# Design review: a minibinder against a DUF5655 domain-containing protein

The target is a DUF5655 domain-containing protein from Candidatus Woesebacteria.

Target sequence: MTVKINKQSSYPLDYHFRGERVNMKPLFDDLTTKLVKEIDFEYKIGKAYIGLIHTLVFAALRIQTSKIIVEFVARKQFKSPRINKVKHFQKQRWAYFVDIKESKDIDKGLIDWIKQSYE

Starting binder, the first parent: YNLGGYSILVELLTRKGNYVQLMLSVWKGDDLLASAMAGYTIKPGMTLRQLAKEVKFDFDELIKDNKDKINKDEINDDDLLDEIEKQLSEIL

Here is the predicted structure of the unmutated complex.
């Protein structure tokens, strides 16, 4: 249920839920609950992001007023209608961007993508 | 700097040995327009300016991918590179 906040965080978690973004807190909490069942990590919180860190940052969240954008990385190509943006980096690295708007969007597929970035 | 009313932010995510992870972001005021994670290997003898050029390539791609929100014609390339280098000097 509770994920430790990494001590190198430069911003408090509440910063990302100011104003109308507070509406995304329940969705963020549901995502957190599902992730901690699978992955041992801390949140590292900056101005532009909520990072998921275990040794390295392997995924990042961007809280918006009506959705959360999940960024994760991989060394192989994925194709899915859920992926709304792909950025190709050097050395066979890809960044993938997935929107979640409600709890049903936090499915096994999403958790598996984030988990593979961890590993 | 002439960044056309935009600002950029480079945040250090993690540094492990000669590998550094950064979060790159483009803003207009308090509005975050785009962001992405990137990783870089710092080789022996690499200057800060050389690293800044690698980071700028990723900023250029980020801006290109978000041209509906960011007008790249308003951003001076040399000023962008200078700002990236300045911010790298502050975090590394």
């Amino acid at each position: 249920m509770t994920v430790k906040i990494n001590k190198q965080s430069s911003y408090p978690l509440d910063y990302h839920f100011r104003g109308e973004r507070v509406n995304m807190k329940p969705l963020f909490d549901d995502l957190t609950t599902k992730l901690v069942k699978e992955i041992d990590f801390e949140y590292k919180i900056g101005k532009a992001y909520i990072g998921l860190i275990h040794t390295l940052v392997f995924a990042a969240l961007r809280i918006q007023t009506s959705k959360i954008i999940v960024e994760f990385v991989a060394r192989k190509q994925f194709k899915s209608p859920r992926i709304n943006k792909v950025k190709h980096f050097q050395k066979q690295r890809w960044a993938y961007f997935v929107d979640i708007k409600e709890s049903k969007d936090i499915d096994k597929g999403l958790i598996d993508w984030i988990k593979q970035s961890y590993e | 700097y002439n960044l056309g009313g935009y600002s950029i932010l480079v945040e250090l995510l993690t540094r492990k040995g000669n590998y550094v992870q950064l979060m790159l972001s483009v803003w207009k005021g308090d509005d975050l327009l785009a962001s992405a994670m990137a990783g870089y290997t710092i080789k022996p003898g690499m200057t800060l300016r050389q690293l800044a050029k690698e980071v700028k390539f990723d900023f250029d791609e980020l801006i290109k991918d978000n041209k509906d929100k960011i007008n790249k014609d308003e951003i001076n390339d040399d000023d962008l590179l200078d700002e990236i280098e300045k911010q790298l000097s502050e975090i590394l």

All structures and contacts here are modelled, and every ranking comes from a structure prediction model's view of the interface; nothing has been tested in the laboratory.

## 1. Changes at Glu11, Tyr19 and Ser25

The first candidate put glycine in place of Glu11, asparagine in place of Tyr19 and lysine in place of Ser25. In the parent, Glu11 on strand 1 lay against the target's Gly46, Lys47 and Tyr49, and its side chain hydrogen-bonded to the backbone of Lys47 and Ala48. Tyr19 on strand 2 covered the target's Leu56, while Ser25 only grazed Ala48. The candidate ranked far lower, so the parent stayed. Its binding pose was too uncertain to read new contacts from. Glycine has no side chain to replace Glu11's bonds, which may have contributed.

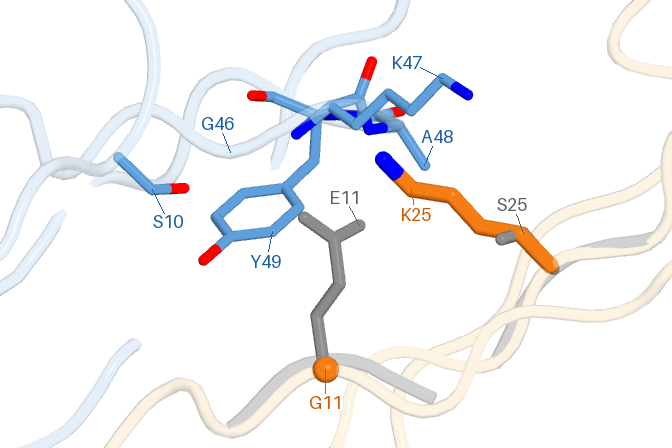
Glycine in place of Glu11 and lysine in place of Ser25, laid onto the earlier pose near the target's Lys47, Ala48 and Tyr49 (old side chains gray, new ones orange, target residues blue). The close-ups each come from a single predicted structure, whose polar contacts are dashed; the text counts only contacts that most of the models share.

## 2. Changes at Met23, Leu32 and Ser35

Here alanine replaced Met23, isoleucine replaced Leu32 and aspartate replaced Ser35. Met23 on strand 2 had rested on the target's Tyr49; on strand 3, Leu32 had covered Ala48 and Ser35 had hydrogen-bonded to Arg62. The combination was predicted to be deleterious, and the parent was kept. Ala23 and Ile32 held their old neighbors, and Asp35 even formed a salt bridge with Arg62. Alanine's smaller surface against Tyr49 is one possible cost, but the contacts don't settle the matter.

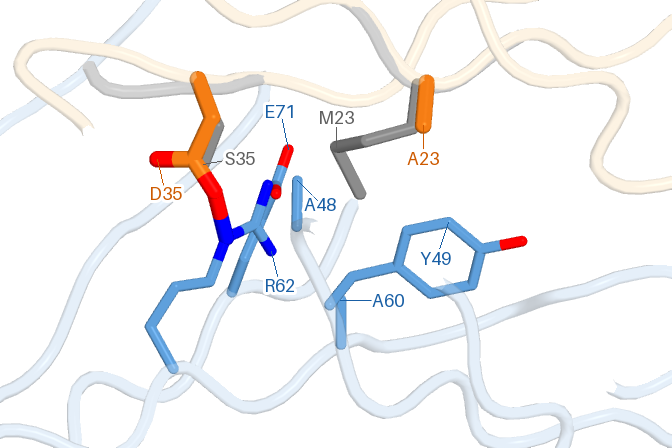
Aspartate in place of Ser35 and alanine in place of Met23, with the target's Arg62 and Tyr49 among the residues drawn.

## 3. Changes at Leu9, Leu32 and Lys67

This candidate carried valine in place of Leu9, phenylalanine in place of Leu32 and serine in place of Lys67. Leu9 on strand 1 had sat against the target's Lys47, Leu32 had covered Ala48, and Lys67, in a loop, had no lasting contact. The set was computed to be strongly unfavorable and was dropped. Val9 lost Lys47, perhaps because it is shorter, and Phe32 moved from Ala48 to Arg62. Which change cost more is unknown.

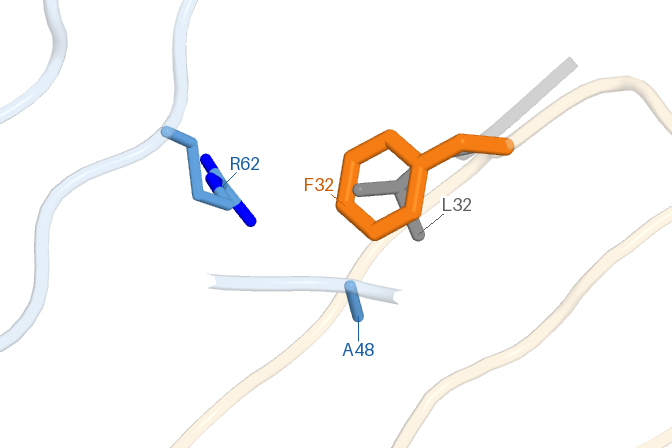
Phenylalanine in place of Leu32, beside the target's Ala48 and Arg62.

## 4. Changes at Thr14 and Lys16

Both changes lay on strand 1: valine in place of Thr14, which had touched the target's Leu56, and arginine in place of Lys16, which had lain along Thr55. The pair was predicted to be beneficial and became the new parent. Val14 now reached Ile53 as well as Leu56, while Arg16 kept Thr55. A nonpolar side chain plausibly suits Ile53 and Leu56 better than threonine, though the two changes were not separated.

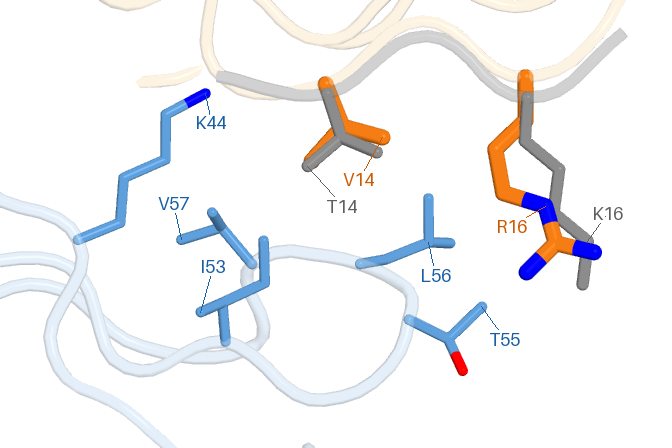
Valine in place of Thr14 and arginine in place of Lys16, near the target's Ile53, Thr55 and Leu56.

## 5. Changes at Met23, Met37 and Ile75

Lysine took the place of Met23, isoleucine that of Met37 and methionine that of Ile75. Met23 had touched the target's Tyr49. Met37 on strand 3 had covered Ala59 and Glu71, with a backbone hydrogen bond to Glu71, and Ile75 had no lasting contact. The candidate was predicted to be roughly neutral, and the parent remained. Lys23 kept Tyr49 and gained a salt bridge with Glu71; Ile37 kept its backbone bond. That new charge pair may have been offset by losses elsewhere, including the backbone hydrogen bond from the binder's Leu12 to Lys44.

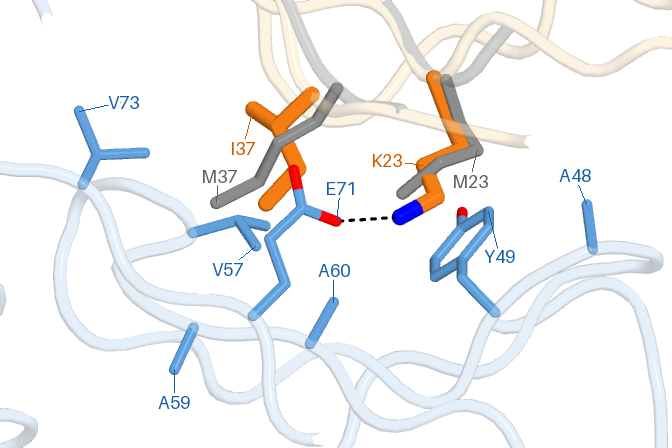
Isoleucine in place of Met37 and lysine in place of Met23, around the target's Tyr49, Ala59, Ala60 and Glu71.

## 6. Changes at Leu9, Leu13 and Tyr19

Alanine replaced Leu9, methionine replaced Leu13 and histidine replaced Tyr19. Leu9 had covered the target's Lys47. Leu13 on strand 1 had lain on Tyr49 and Val57, with a backbone hydrogen bond to Lys44, and Tyr19 had covered Leu56 and hydrogen-bonded to Arg93. The candidate ranked lower and was set aside. Met13 preserved every contact of Leu13, but Ala9 and His19 had no lasting ones. Losing the larger side chains at 9 and 19 probably hurt.

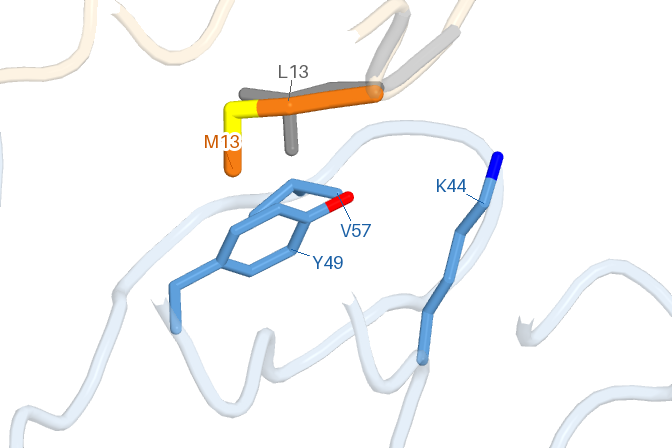
Methionine in place of Leu13, against the target's Lys44, Tyr49 and Val57.

## 7. Changes at Leu32, Gly39 and Glu61

Valine stood in place of Leu32, alanine in place of Gly39 and isoleucine in place of Glu61. Leu32 had covered the target's Ala48 and Arg62, Gly39 on strand 3 had no lasting contact, and Glu61 on helix 1 had only brushed Lys87. These changes were expected to enhance affinity, and all three were carried forward. Val32 kept both neighbors, Ala39 grazed Arg93, and Ile61 settled on Phe89, a natural match for a nonpolar side chain. The binder's Ala36 also met Phe89. No single change can take the credit.

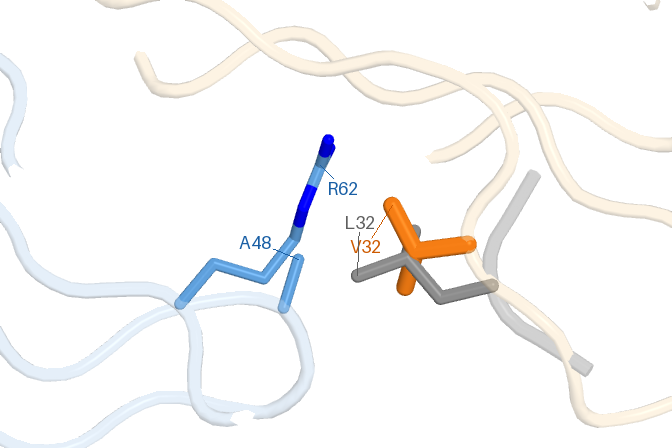
Valine in place of Leu32, beside the target's Ala48 and Arg62.

## 8. Changes at Glu11, Leu13 and Asp31

This candidate had aspartate in place of Glu11, isoleucine in place of Leu13 and isoleucine in place of Asp31. Glu11 still bonded to the target's backbone at Lys47 and Ala48, Leu13 lay on Tyr49 and Val57, and Asp31 on strand 3 grazed Arg21. It ranked far lower, leaving the parent in place. Ile13 kept its contacts, but Asp11 lost both hydrogen bonds and Ile31 touched nothing lastingly. Aspartate keeps the charge but is shorter, so reach may matter at position 11.

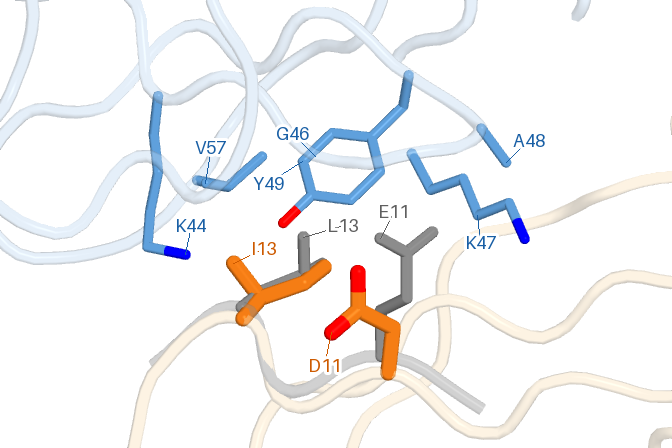
Aspartate in place of Glu11 and isoleucine in place of Leu13, near the target's Lys47, Ala48, Tyr49 and Val57.

## 9. Changes at Leu13, Val32 and Met37

Three larger aromatics came in together: tyrosine in place of Leu13, tryptophan in place of Val32 and tyrosine in place of Met37. Leu13 had covered the target's Tyr49 and Val57, Val32 had covered Ala48 and Arg62, and Met37 had covered Ala59, Ala60 and Glu71. The candidate was computed to be strongly unfavorable, and the parent stood. The model placed it too uncertainly for its contacts to be trusted. Excess bulk at one or more of these sites is a reasonable suspicion, no more.

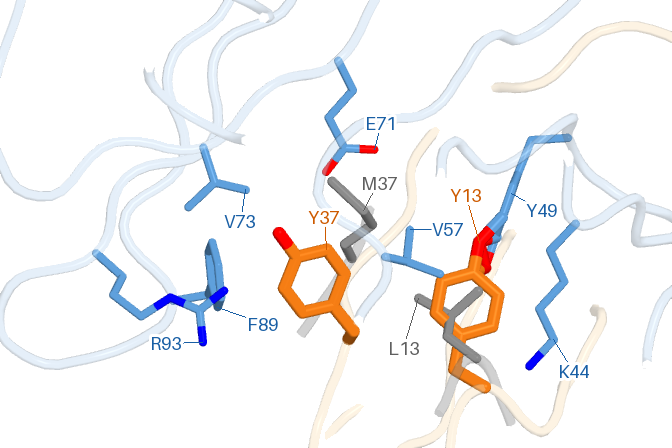
Tyrosine in place of both Met37 and Leu13, with the target's Tyr49, Val57 and Glu71 among the residues drawn.

## 10. Changes at Met23 and Ala36

Phenylalanine replaced Met23, which had touched the target's Tyr49, and glycine replaced Ala36, a strand 3 residue resting on Phe89. The result was predicted to be about neutral, so neither change was adopted. Phe23 covered Ala48 as well as Tyr49, whereas Gly36 merely grazed Glu71, Phe89 and Phe97. An aromatic gain at 23 may have been cancelled by the methyl group lost at 36.

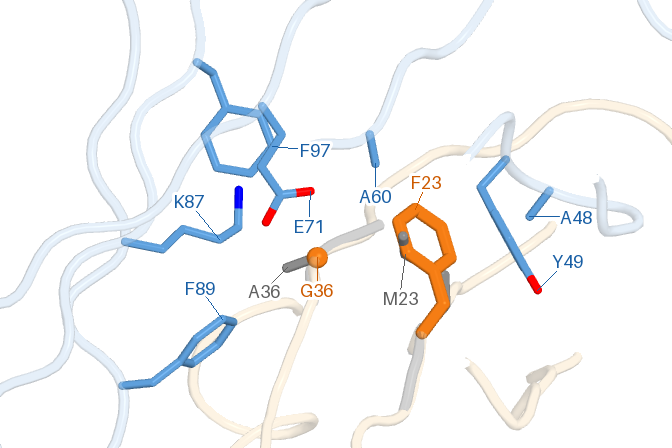
Phenylalanine in place of Met23 and glycine in place of Ala36, near the target's Ala48, Tyr49 and Phe89.

## 11. Changes at Val32 and Phe57

Phenylalanine went in for Val32, which had covered the target's Ala48 and Arg62, and tyrosine for Phe57, a helix 1 residue resting on Gln90. The pair was expected to reduce affinity and was rejected. Phe32 now only skimmed Ala48, Arg62 and Gln64, and Tyr57 only skimmed Gln90. The larger ring at 32 may fit less well than valine, though the change at 57 clouds the reading.

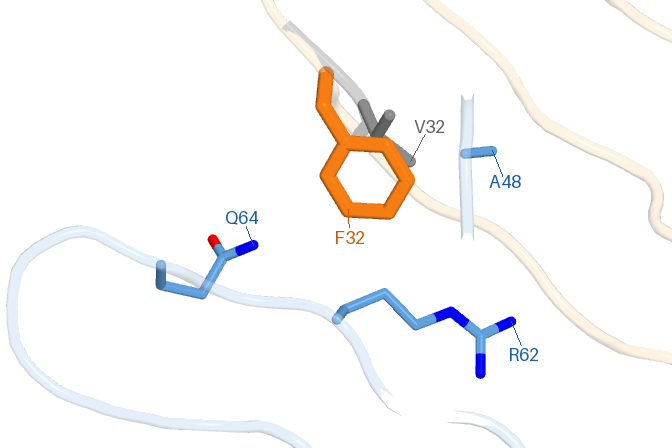
Phenylalanine in place of Val32, near the target's Ala48, Arg62 and Gln64.

## 12. Changes at Ala36 and Asp58

Proline took the place of Ala36 and glutamate that of Asp58 on helix 1; both original residues had rested on the target's Phe89. The candidate ranked far lower, and the parent was retained. Glu58 formed a salt bridge with Lys87 but left Phe89, while Pro36 made only glancing contacts. Proline is generally a poor fit within a strand, which may explain much of the drop.

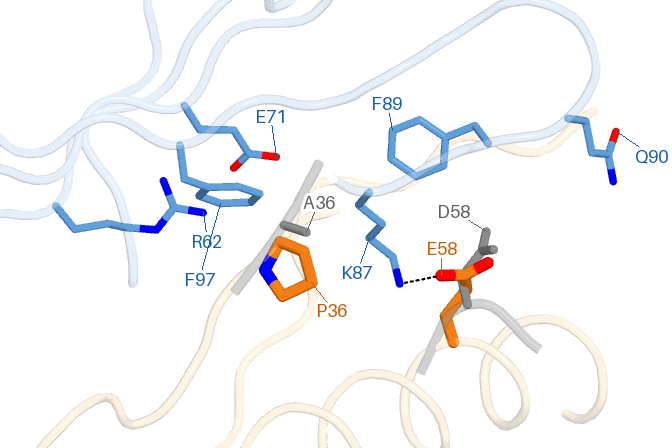
Proline in place of Ala36 and glutamate in place of Asp58, with the target's Lys87 and Phe89 among the residues drawn.

## 13. Changes at Met23, Asp65 and Asn66

Phenylalanine replaced Met23, glutamate replaced Asp65 and aspartate replaced Asn66. Met23 had touched the target's Tyr49. Asp65, on helix 1, had made a backbone hydrogen bond to Lys85, and Asn66, in the following loop, had hydrogen-bonded to the same lysine. The trio was predicted to be beneficial and became the parent. Phe23 covered Ala48 and Tyr49, Glu65 lay along Lys87, and Asp66 formed salt bridges with Lys85 and Lys87. Negative charge opposite two lysines is a likely contributor, but the changes were not isolated.

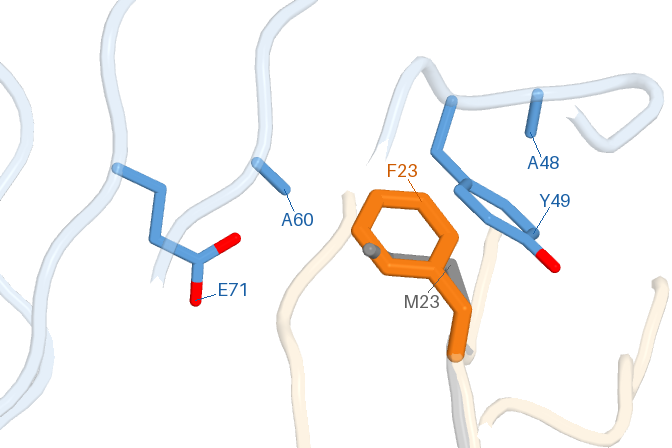
Phenylalanine in place of Met23, against the target's Ala48 and Tyr49.

## 14. Changes at Leu13 and Val14

On strand 1, tryptophan replaced Leu13, which had covered the target's Tyr49 and Val57, and isoleucine replaced Val14, which had covered Ile53 and Leu56. The pair was predicted to be strongly deleterious and went no further. Ile14 kept its neighbors, and Trp13 even added Ala60 and a hydrogen bond to Tyr49. Yet Leu12 lost its backbone bonds to Lys44 and Tyr49. Tryptophan's bulk may have disturbed the strand.

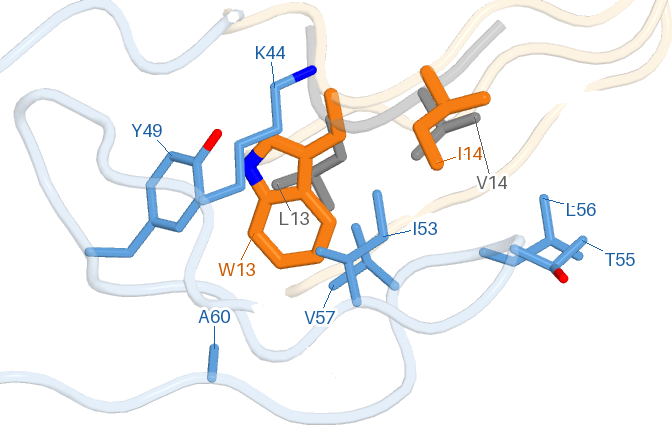
Tryptophan in place of Leu13 and isoleucine in place of Val14, near the target's Tyr49, Ile53, Leu56 and Val57.

## 15. Changes at Glu11, Asp58 and Asp66

Alanine stood in for Glu11, asparagine for Asp58 and arginine for Asp66. Glu11 had bonded to the backbone of the target's Lys47 and Ala48, Asp58 had touched Phe89 and paired with Arg93, and Asp66 had paired with Lys85 and Lys87. The candidate ranked lower, and the parent held. Ala11 only grazed Tyr49, Asn58 kept Phe89 without the salt bridge, and Arg66 barely met Lys85. All three changes removed a negative charge facing a basic surface, a plausible shared cause.

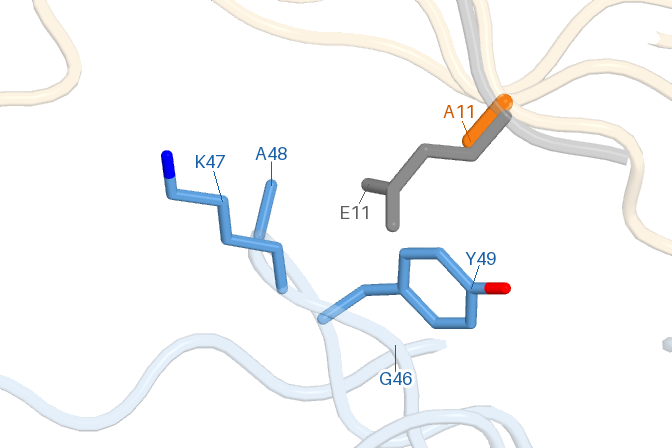
Alanine in place of Glu11, near the target's Lys47, Ala48 and Tyr49.

## 16. Changes at Glu11 and Asp30

Valine replaced Glu11, with its bonds to the target's backbone at Lys47 and Ala48, and glutamate replaced Asp30, a loop residue that had grazed Arg18 and Arg21. This was computed to be strongly unfavorable, and the parent was unchanged. Val11 still covered Tyr49 but could not make Glu11's side-chain hydrogen bonds, the likeliest reason for the fall. Glu30 only brushed Lys47, and Leu12 lost its backbone bonds.

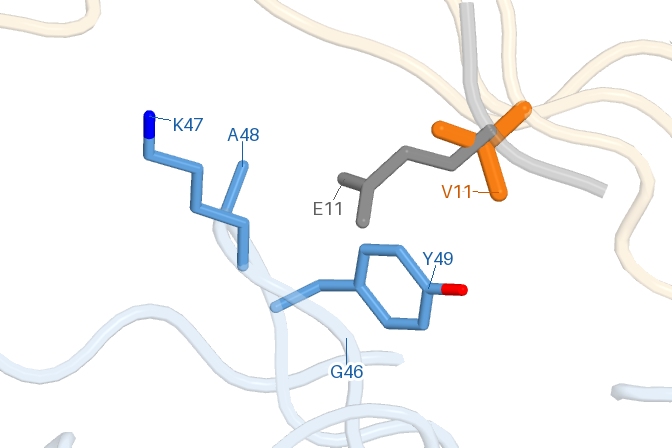
Valine in place of Glu11, near the target's Lys47, Ala48 and Tyr49.

## 17. Changes at Tyr19, Gln21 and Met37

Serine replaced Tyr19, lysine replaced Gln21 and isoleucine replaced Met37. Tyr19 had covered the target's Leu56. Gln21 on strand 2 had covered Leu56 and Val57 and hydrogen-bonded to Val57's backbone, and Met37 had spanned Phe58, Ala59, Ala60 and Glu71. The candidate ranked far lower and was discarded. Ser19 had no lasting contact, Lys21 kept only its hydrogen bond, and Ile37 lost Phe58. Less cover over Leu56 probably mattered.

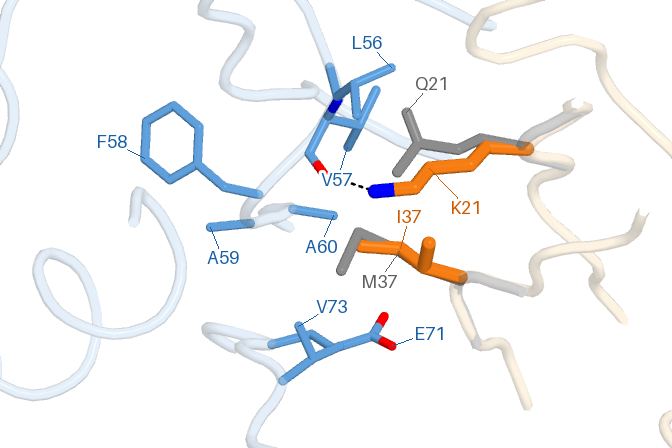
Isoleucine in place of Met37 and lysine in place of Gln21, with the target's Leu56, Val57 and Phe58 among the residues drawn.

## 18. Changes at Leu62 and Asp66

Tyrosine replaced Leu62, a helix 1 residue lying on the target's Lys87, and glycine replaced Asp66, which had paired with Lys85 and Lys87. The pair was expected to reduce affinity, so the parent stayed. Tyr62 remained on Lys87, but Gly66 had no lasting contact. Loss of the negative charge beside the two lysines is the simplest explanation.

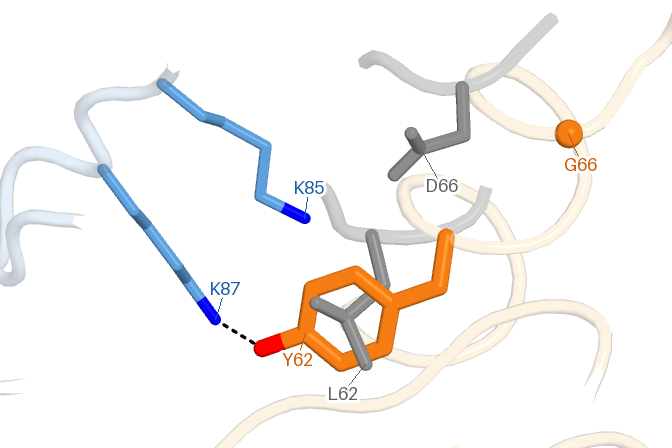
Tyrosine in place of Leu62 and glycine in place of Asp66, near the target's Lys85 and Lys87.

## The best design and what this target wants

The best design was the parent set by candidate 13, which ranked far higher than the starting binder. It carried Val14, Arg16, Phe23, Val32, Ala39, Ile61, Glu65 and Asp66.

Final binder: YNLGGYSILVELLVRRGNYVQLFLSVWKGDDVLASAMAAYTIKPGMTLRQLAKEVKFDFDILIKEDKDKINKDEINDDDLLDEIEKQLSEIL

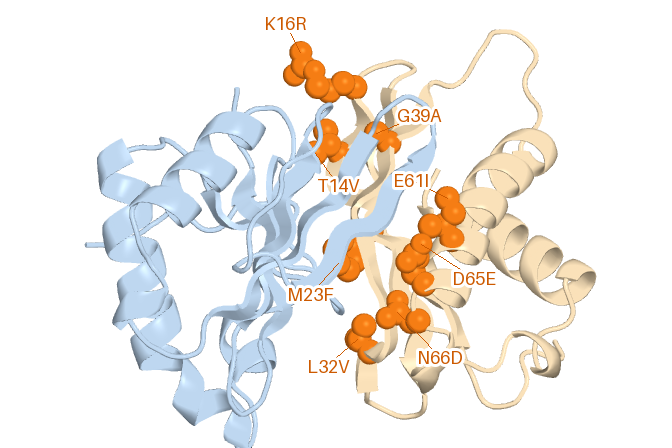
The whole final complex, with the target pale blue, the binder pale orange and the side chains that differ from the start shown as orange spheres.

The predictions favor keeping glutamate at binder position 11, where its side chain bonded to the target's backbone at Lys47 and Ala48; glycine, aspartate, alanine and valine all came in candidates that ranked lower. They also favor nonpolar cover over the target's Ile53, Leu56 and Val57: leucine at 13, valine at 14 and tyrosine at 19, with Gln21 alongside. Leucine at 9 suited Lys47 better than shorter side chains appeared to.

At 23, phenylalanine reached Ala48 and Tyr49, though its own share of the gain is unproven. Valine is the favored choice at 32, and aromatics there always accompanied losses. Met37 is best left alone, although isoleucine was once neutral in company. Around Phe89, small Ala36 and nonpolar Ile61 look suitable, while proline at 36 is best avoided. Facing Lys85, Lys87 and Arg93, the predictions favor acidic residues at 58, 65 and 66, and argue against arginine or glycine at 66. Because every candidate combined changes, these remain leads to test one at a time.